An aspartate sits on a helix of the bacterial nitrogen regulatory protein P-II, with two glutamates a turn away on one side and a valine and a glycine a turn away on the other. This mix of charged and nonpolar surface, together with part of a second helix, is the site for the series of nanobody variants ranked here. All structures and binding effects described are computed predictions, and none is an experimental measurement.

The target sequence: MKRITAIIKPFKLDEVREALAEAGLTGLTVTEVKGFGRQKGHTELYRGAEYVVDFLPKVKIEVVVTDAQCEEVIDAIVGAARTGKIGDGKIFVSPIDRVIRIRTGEENEAAI

The starting nanobody, a VHH of 125 residues: QVQLQESGGGLVQPGGSLRLSCAASGFPVYLYNMSWVRQAPGEGREWVSYIRIIGGETYYADSVKGRFTIARDNVKNTLYLLMDSLKSDDTAVYYCARVRRFKRSGENLGNLDVWGQGTQVTVSS

The predicted pose of the binder on its target:
Amino acid sequence: MKRITAIIKPFKLDEVREALAEAGLTGLTVTEVKGFGRQKGHTELYRGAEYVVDFLPKVKIEVVVTDAQCEEVIDAIVGAARTGKIGDGKIFVSPIDRVIRIRTGEENEAAI
Amino acid sequence: QVQLQESGGGLVQPGGSLRLSCAASGFPVYLYNMSWVRQAPGEGREWVSYIRIIGGETYYADSVKGRFTIARDNVKNTLYLLMDSLKSDDTAVYYCARVRRFKRSGENLGNLDVWGQGTQVTVSS
Repeated sequence: MKRITAIIKPFKLDEVREALAEAGLTGLTVTEVKGFGRQKGHTELYRGAEYVVDFLPKVKIEVVVTDAQCEEVIDAIVGAARTGKIGDGKIFVSPIDRVIRIRTGEENEAAI
Repeated sequence: QVQLQESGGGLVQPGGSLRLSCAASGFPVYLYNMSWVRQAPGEGREWVSYIRIIGGETYYADSVKGRFTIARDNVKNTLYLLMDSLKSDDTAVYYCARVRRFKRSGENLGNLDVWGQGTQVTVSS
């Protein structure tokens, strides 16, 4: 089992969620975060005003998948989230030893 | 509208080379896994190659390994198939195709949702 953690641009959240739903994944966690990276000196327009951005809003998506699903889910997230511009974010893949569904006590792949 | 248009086919002698192009419109080619498929006269469709969205990973049918190279140009929004050491058995209509977003394998033809019109490759002495 793997946990996939994706840090993405906020405006891509709906598209990523849709791609994951098409892959049969409806159990995901979303967290609002702020990122700091290689966008130093980057200027953004907001309502016609230019701003120098220090930390940028990002969205963190977490989903747990089987090992067999992992690569297809990564491809789905990249395909939905990528713009080709700086700040597209990253995907982290971590091993998960145990998953327990709180309601039923189902474990591991039965709990996903 | 989503379209794929192949070009670069033609008549070539055995041992020759060709480069097929597939121009994509209506979607960025770098957001999808992409495939080449061929159909010889009187035969079913045969998967040739696919390229993965991540890392530029490439996959080939055994019949073309070492002779064919799939490539992608994100600026031109174009997929390529570089064919070397062509044999008479490579004679076919060649299609490019897009893999469905939530599918990885371009080898499975059922995963392909957009097809080009095809370009004829004829290898003959």

Numbering runs sequentially along each chain, with no antibody scheme applied. The aspartate is the target's D75, and in the starting model the binder meets it with N33 from CDR1 and with R52, I53 and I54 from CDR2. The binder's Y30 and L31 lie against target R82, in a loop beyond the helix. In CDR3, R101 reaches target E15, F102 rests on target E22 and A23, and R104 lies along target E71 and E72. Each mutant is built from, and compared with, the best design so far, called the parent.

After I53→N, the predicted affinity for the target is lower. In the parent, this CDR2 isoleucine rests against target D75 and V78, while the mutant cannot be placed on the target with confidence. Asparagine is similar in size but polar, and its amide is probably a poor partner for the methyl groups of a valine.

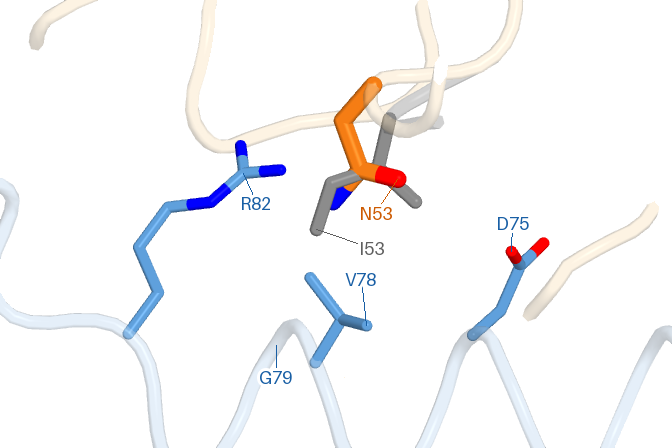
I53→N near target D75, V78, G79 and R82, with the old side chain in gray, the new one in orange and target residues in blue. Throughout, dashed lines are the polar contacts of just the one model drawn; the description keeps to bonds found in a majority of the models.

Against the target, the N33→R/F102→H mutant is predicted to perform worse than the parent. Binder N33 hydrogen bonds to target D75, and F102 leans on target E22 and A23. No reliable structure shows what replaces these contacts. Arginine has a suitable charge for an aspartate but may be too long for this spot, although either change could be responsible.

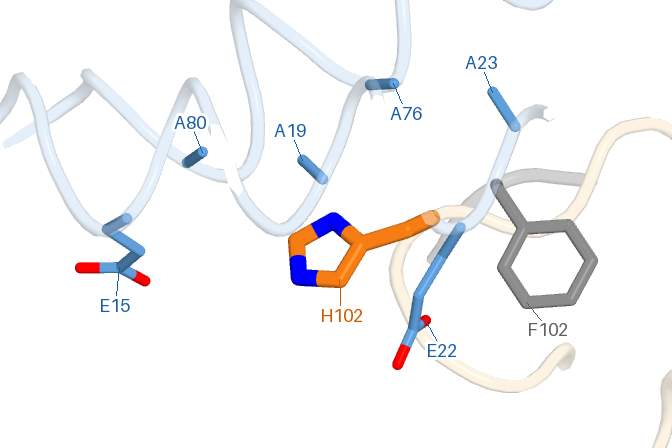
F102→H beside target A19, E22, A23 and A76.

If R104→F is made, the binder is expected to bind the target about equally well. The CDR3 arginine lies against target E71 and E72, with a hydrogen bond from its backbone to E72. Phenylalanine loses that bond, keeps both neighbors and also touches target D75. This suggests that a positive charge is dispensable here, despite the acidic surroundings. With no clear gain, the parent keeps R104.

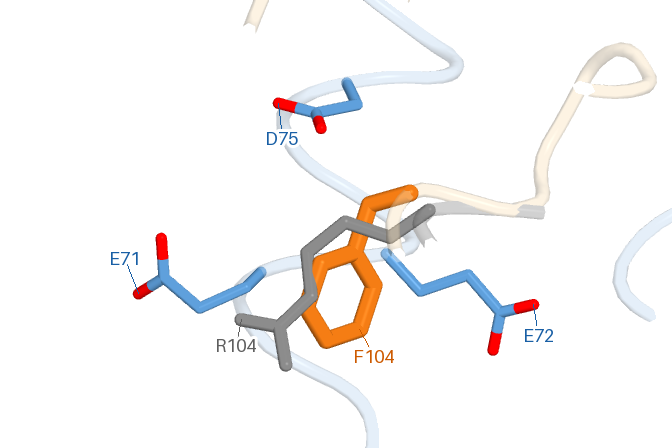
R104→F alongside target E71, E72 and D75.

Applied to this binder, R52→H is predicted to be detrimental to binding. R52, in CDR2, forms salt bridges with both E71 and D75 of the target. Histidine is shorter and mostly uncharged at neutral pH, so it is unlikely to span the two carboxylates, and the mutant's position on the target becomes uncertain.

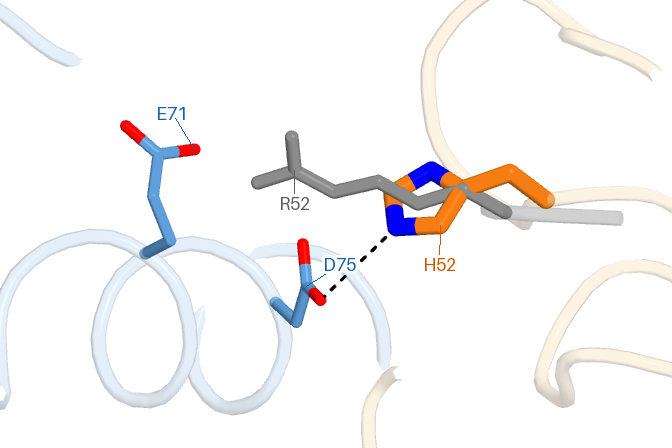
R52→H facing target E71 and D75.

After I53→V/R101→E, the computed affinity drops. Valine trims a carbon from the binder side chain that touches target D75 and V78. Glutamate reverses the charge of the CDR3 residue that forms a salt bridge with target E15. Looser packing and charge repulsion are both plausible, but the changes come together and leave no trustworthy model to inspect.

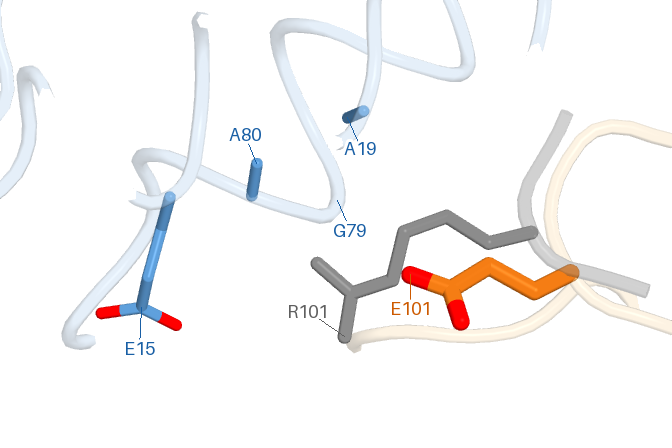
R101→E near target E15, A19, G79 and A80.

The I54→H mutant performs worse than the parent in the prediction. This CDR2 isoleucine nestles against target I74, D75 and V78, a largely hydrophobic patch on the helix. A flat, polar imidazole probably fits there less well than a branched hydrocarbon, though the mutant's own contacts are unresolved.

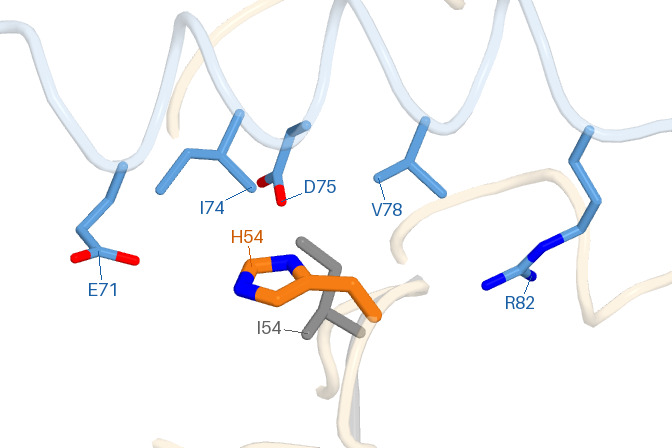
I54→H with target E71, I74, D75, V78 and R82.

If R101→F/F102→H is made, the binder is expected to bind worse. These adjacent CDR3 changes remove the charge that pairs with target E15 and put a more polar ring in the position that touches target E22 and A23. No convincing complex emerges. Losing the salt bridge is a reasonable explanation, but this mutant cannot separate it from the effect of the histidine.

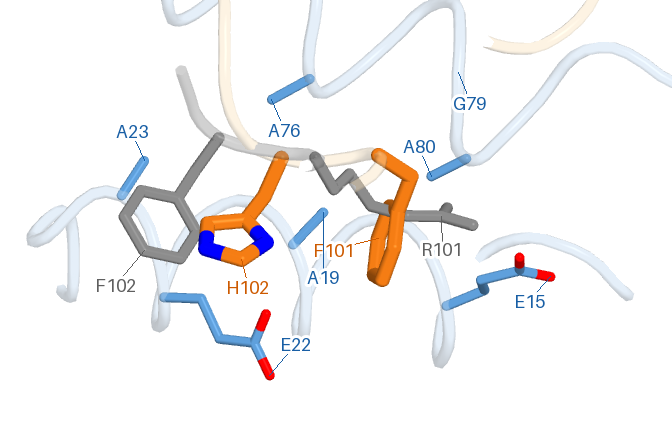
R101→F/F102→H among target E15, A19, E22, A23 and A80.

I53→E is predicted to be detrimental to binding the target. It puts a carboxylate where the binder's isoleucine touches target D75 and V78, and no dependable binding mode results. The new charge would likely be repelled by the aspartate and poorly solvated beside the valine. As with asparagine, a polar side chain seems ill suited to this position.

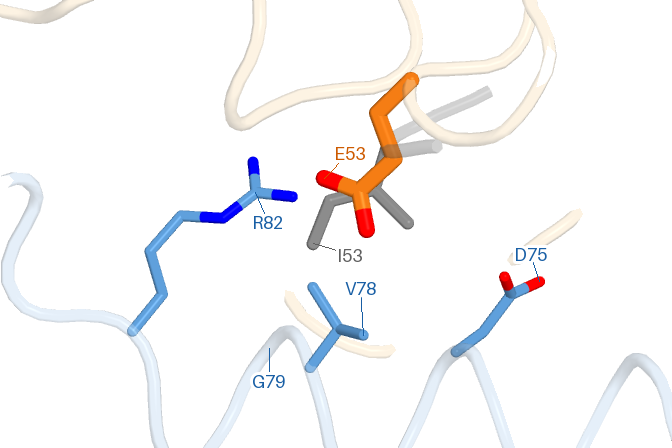
I53→E next to target D75, V78, G79 and R82.

After Y30→L/R101→H, the modelled affinity is lower. In CDR1, Y30 lies against target R82, bonds to it through the main chain, and also hydrogen bonds to the backbone of target T83. Leucine has neither the ring nor the hydroxyl, and histidine is a weak substitute for arginine opposite target E15. Either loss could matter, and the mutant's geometry is too uncertain to say more.

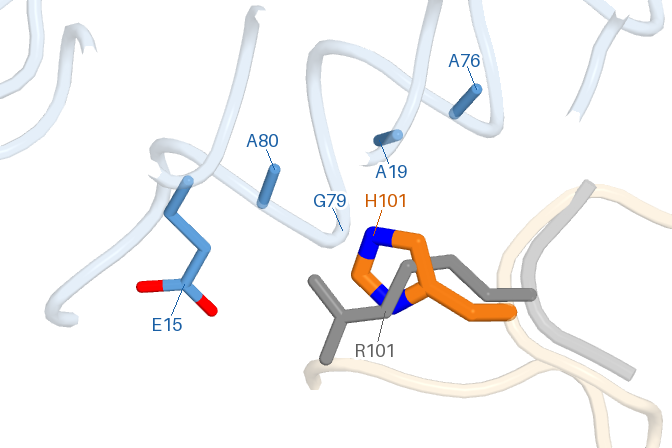
R101→H near target E15, A19, G79 and A80.

Against the target, the F102→G mutant is predicted to perform far better than the parent. The CDR3 phenylalanine presses on target E22 and A23, whereas glycine only grazes target A23, E72 and A76. Elsewhere, binder L31 loses its contact with target G79. The contacts alone do not explain so large a gain. The ring may crowd the target's helix, or glycine may let the loop bend more favorably. Either way, a side chain that touches the target is not necessarily helping. This mutant becomes the parent.

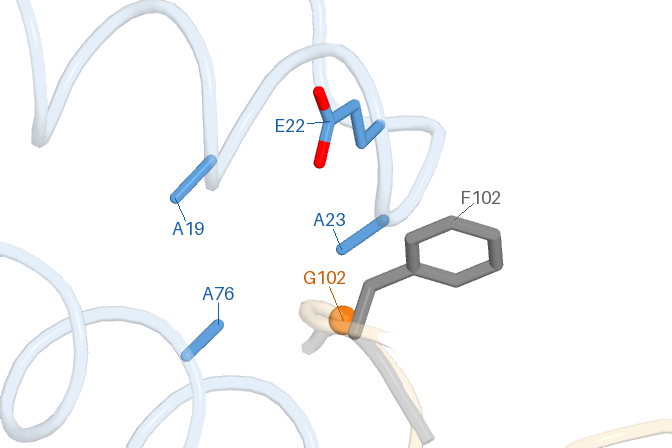
F102→G opposite target A19, E22, A23 and A76.

If I53→L is made, the binder is expected to bind better. Leucine keeps the contacts with target D75 and V78, and its backbone adds a hydrogen bond to target R82. It has the same size and hydrophobic character as isoleucine but branches one carbon farther out, which may let the CDR2 main chain settle into bonding range. L53 is carried forward along with G102.

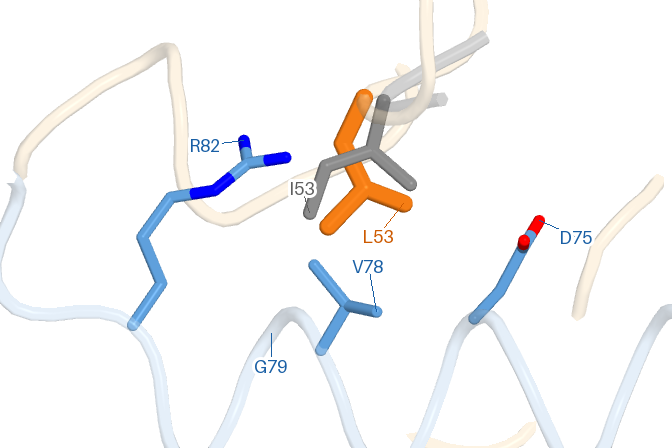
I53→L against target D75, V78, G79 and R82.

Applied to this parent, R52→K is predicted to be highly detrimental to binding. The arginine now makes salt bridges with target E71 and D75 and hydrogen bonds to the backbone of E71. With lysine, the model finds no secure placement. The charge is unchanged, so the likely loss is the broad guanidinium group, which can donate hydrogen bonds across a wider span than a single amine.

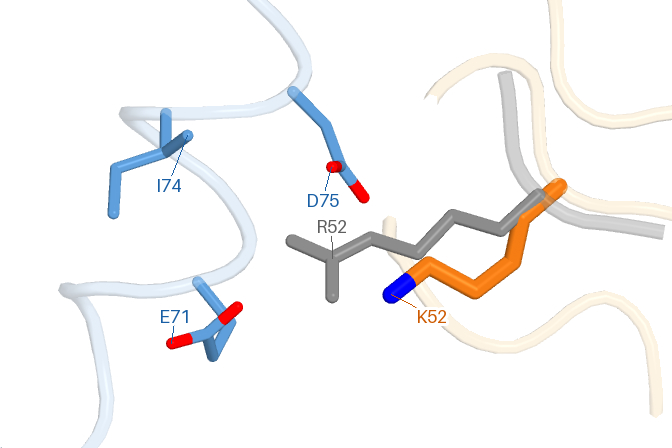
R52→K facing target E71, I74 and D75.

After R101→S/G102→S, the predicted affinity is far lower. In this parent, binder R101 stretches across target A19, E22 and G79 and hydrogen bonds to the G79 backbone, while G102 only brushes the surface. Serine is much too short to cover the arginine's ground. That could account for the drop, but two changes are involved and the resulting complex is poorly defined.

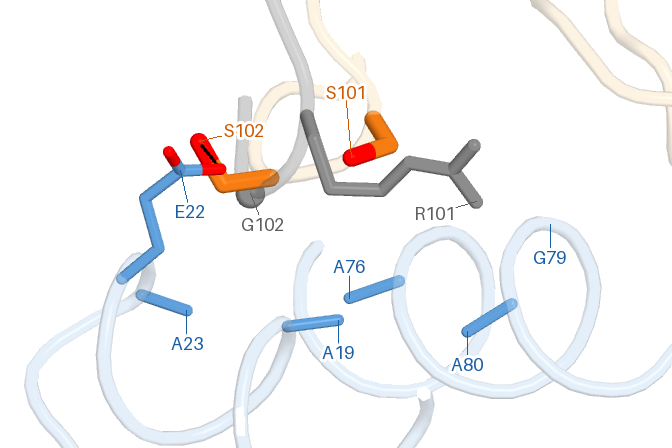
R101→S/G102→S among target A19, E22, A23, A76 and G79.

The L53→R/R101→N mutant is computed to perform far worse than the parent. One change puts a long, charged side chain in place of the leucine on target V78. The other shortens the residue that reaches target A19, E22 and G79. CDR2 and CDR3 may both lose their footing, although there is no reliable structure to confirm it.

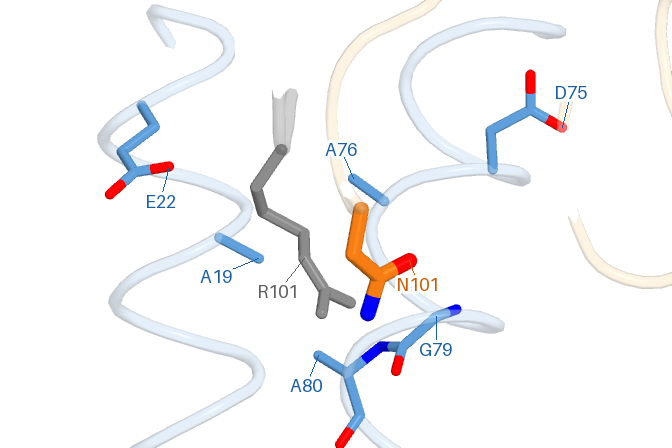
R101→N near target A19, E22, G79 and A80.

If L53→Y is made, the binder is expected to bind far worse. Leucine fits against target D75 and V78 with its backbone bonded to target R82, and the tyrosine mutant has no credible bound arrangement. A large, rigid ring probably needs more room than this spot offers, which suggests that size matters here as well as polarity.

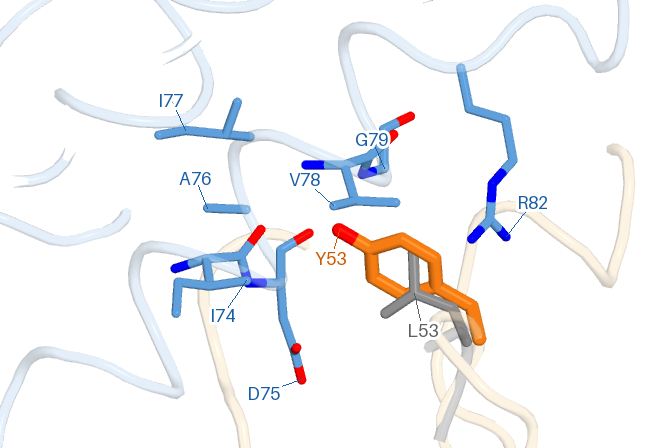
L53→Y laid onto the parent's pose, with target I74, D75, V78, G79 and R82.

Applied to this binder, L31→N is predicted to be beneficial for binding. The CDR1 leucine touches only target R82. Asparagine lies against both G79 and R82 and hydrogen bonds to the backbone of each. Main-chain groups at the end of a helix often lack partners, which likely makes a small amide a good match. Elsewhere, binder R101 gains a contact with target A80, and L53 loses its contact with target D75. N31 joins the parent.

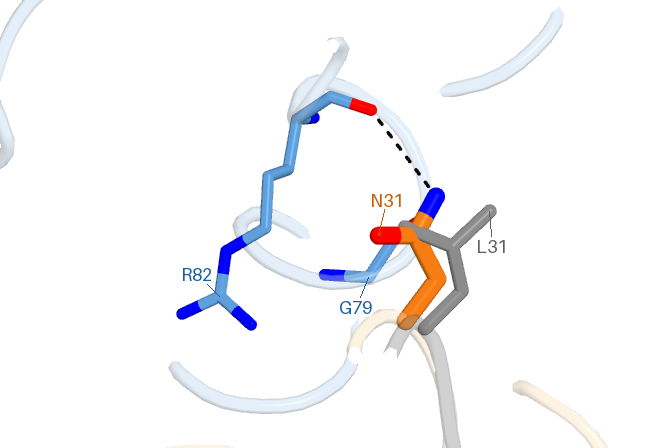
L31→N beside target G79 and R82.

After N31→G, the computed affinity is lower. Glycine gives up the hydrogen bonds to the backbone of target G79 and R82 and is left with only a faint contact to G79. Binder Y30 picks up some packing against target T83, apparently too little to compensate. The result suggests that asparagine helps through its amide, beyond simply being less bulky than leucine, and N31 stays.

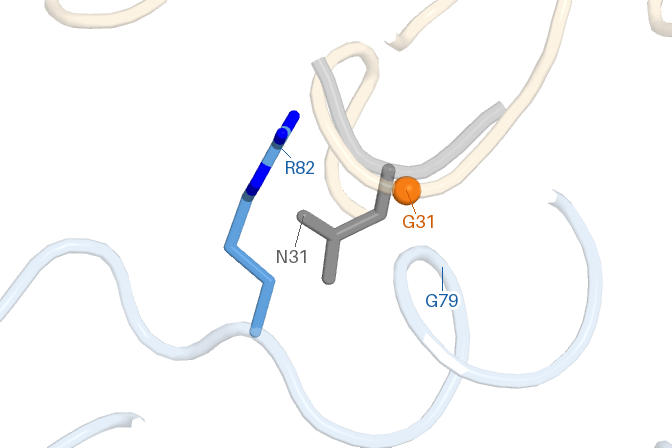
N31→G beside target G79 and R82.

Against the target, the G102→S/R104→K mutant is predicted to perform better than the parent. Serine settles against target E22 and A23, which glycine hardly reaches. Lysine preserves the arginine's contacts with target E71 and E72, including the backbone hydrogen bond to E72. A small side chain at 102 may fill space without crowding, but neither change is tested alone, so the credit belongs to the pair and both are kept. Finding S102 in an improved design also hints that the loss of R101 is what hurts R101→S/G102→S.

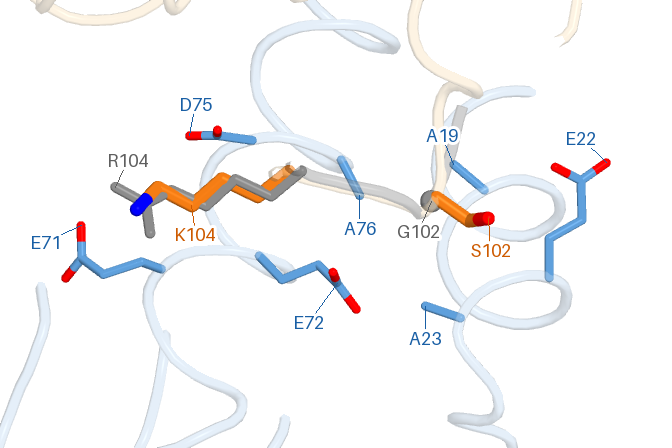
G102→S/R104→K with target E22, A23, E71, E72 and D75.

The best design of the series carries L31→N/I53→L/F102→S/R104→K. It is predicted to bind far better than the starting nanobody, and its interface is modelled with confidence.

Its sequence: QVQLQESGGGLVQPGGSLRLSCAASGFPVYNYNMSWVRQAPGEGREWVSYIRLIGGETYYADSVKGRFTIARDNVKNTLYLLMDSLKSDDTAVYYCARVRRSKKSGENLGNLDVWGQGTQVTVSS

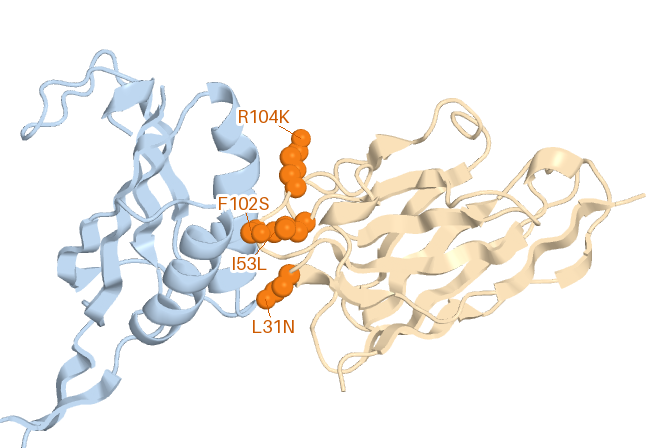
The whole final complex, with the target in pale blue, the binder in pale orange and the side chains that differ from the start as orange spheres.

The predictions favor a binder that meets the target's D75 helix with both charge and compact hydrophobic groups. Binder position 52 calls for arginine, bridging target E71 and D75, and neither lysine nor histidine stands in for it. Leucine at 53 and isoleucine at 54 cover the patch around target V78. In CDR1, asparagine at 31 is favored for bonding to the backbone of target G79 and R82. Binder Y30 and N33 hold on to target R82 and D75 respectively, though each is changed only in a double mutant and its own weight is uncertain.

In CDR3, the models favor a long arginine at 101, which in the best design pairs with target E15 and lies across A19, G79 and A80. Every mutant that replaces it ranks lower, although each also carries a second change. Position 102 does best with a small residue, glycine or serine, opposite target E22 and A23. Position 104 is more forgiving, with arginine, phenylalanine and lysine all able to lie along target E71 and E72.

The choices to avoid, on these predictions, are polar, charged or bulky side chains at binder position 53, histidine at 54, a large ring at 102, and giving up the arginine at 52 or 101. Although the site is acidic, positive charge alone does not appear to be enough: each side chain also needs the length, shape and hydrogen-bonding groups to match the surface opposite it.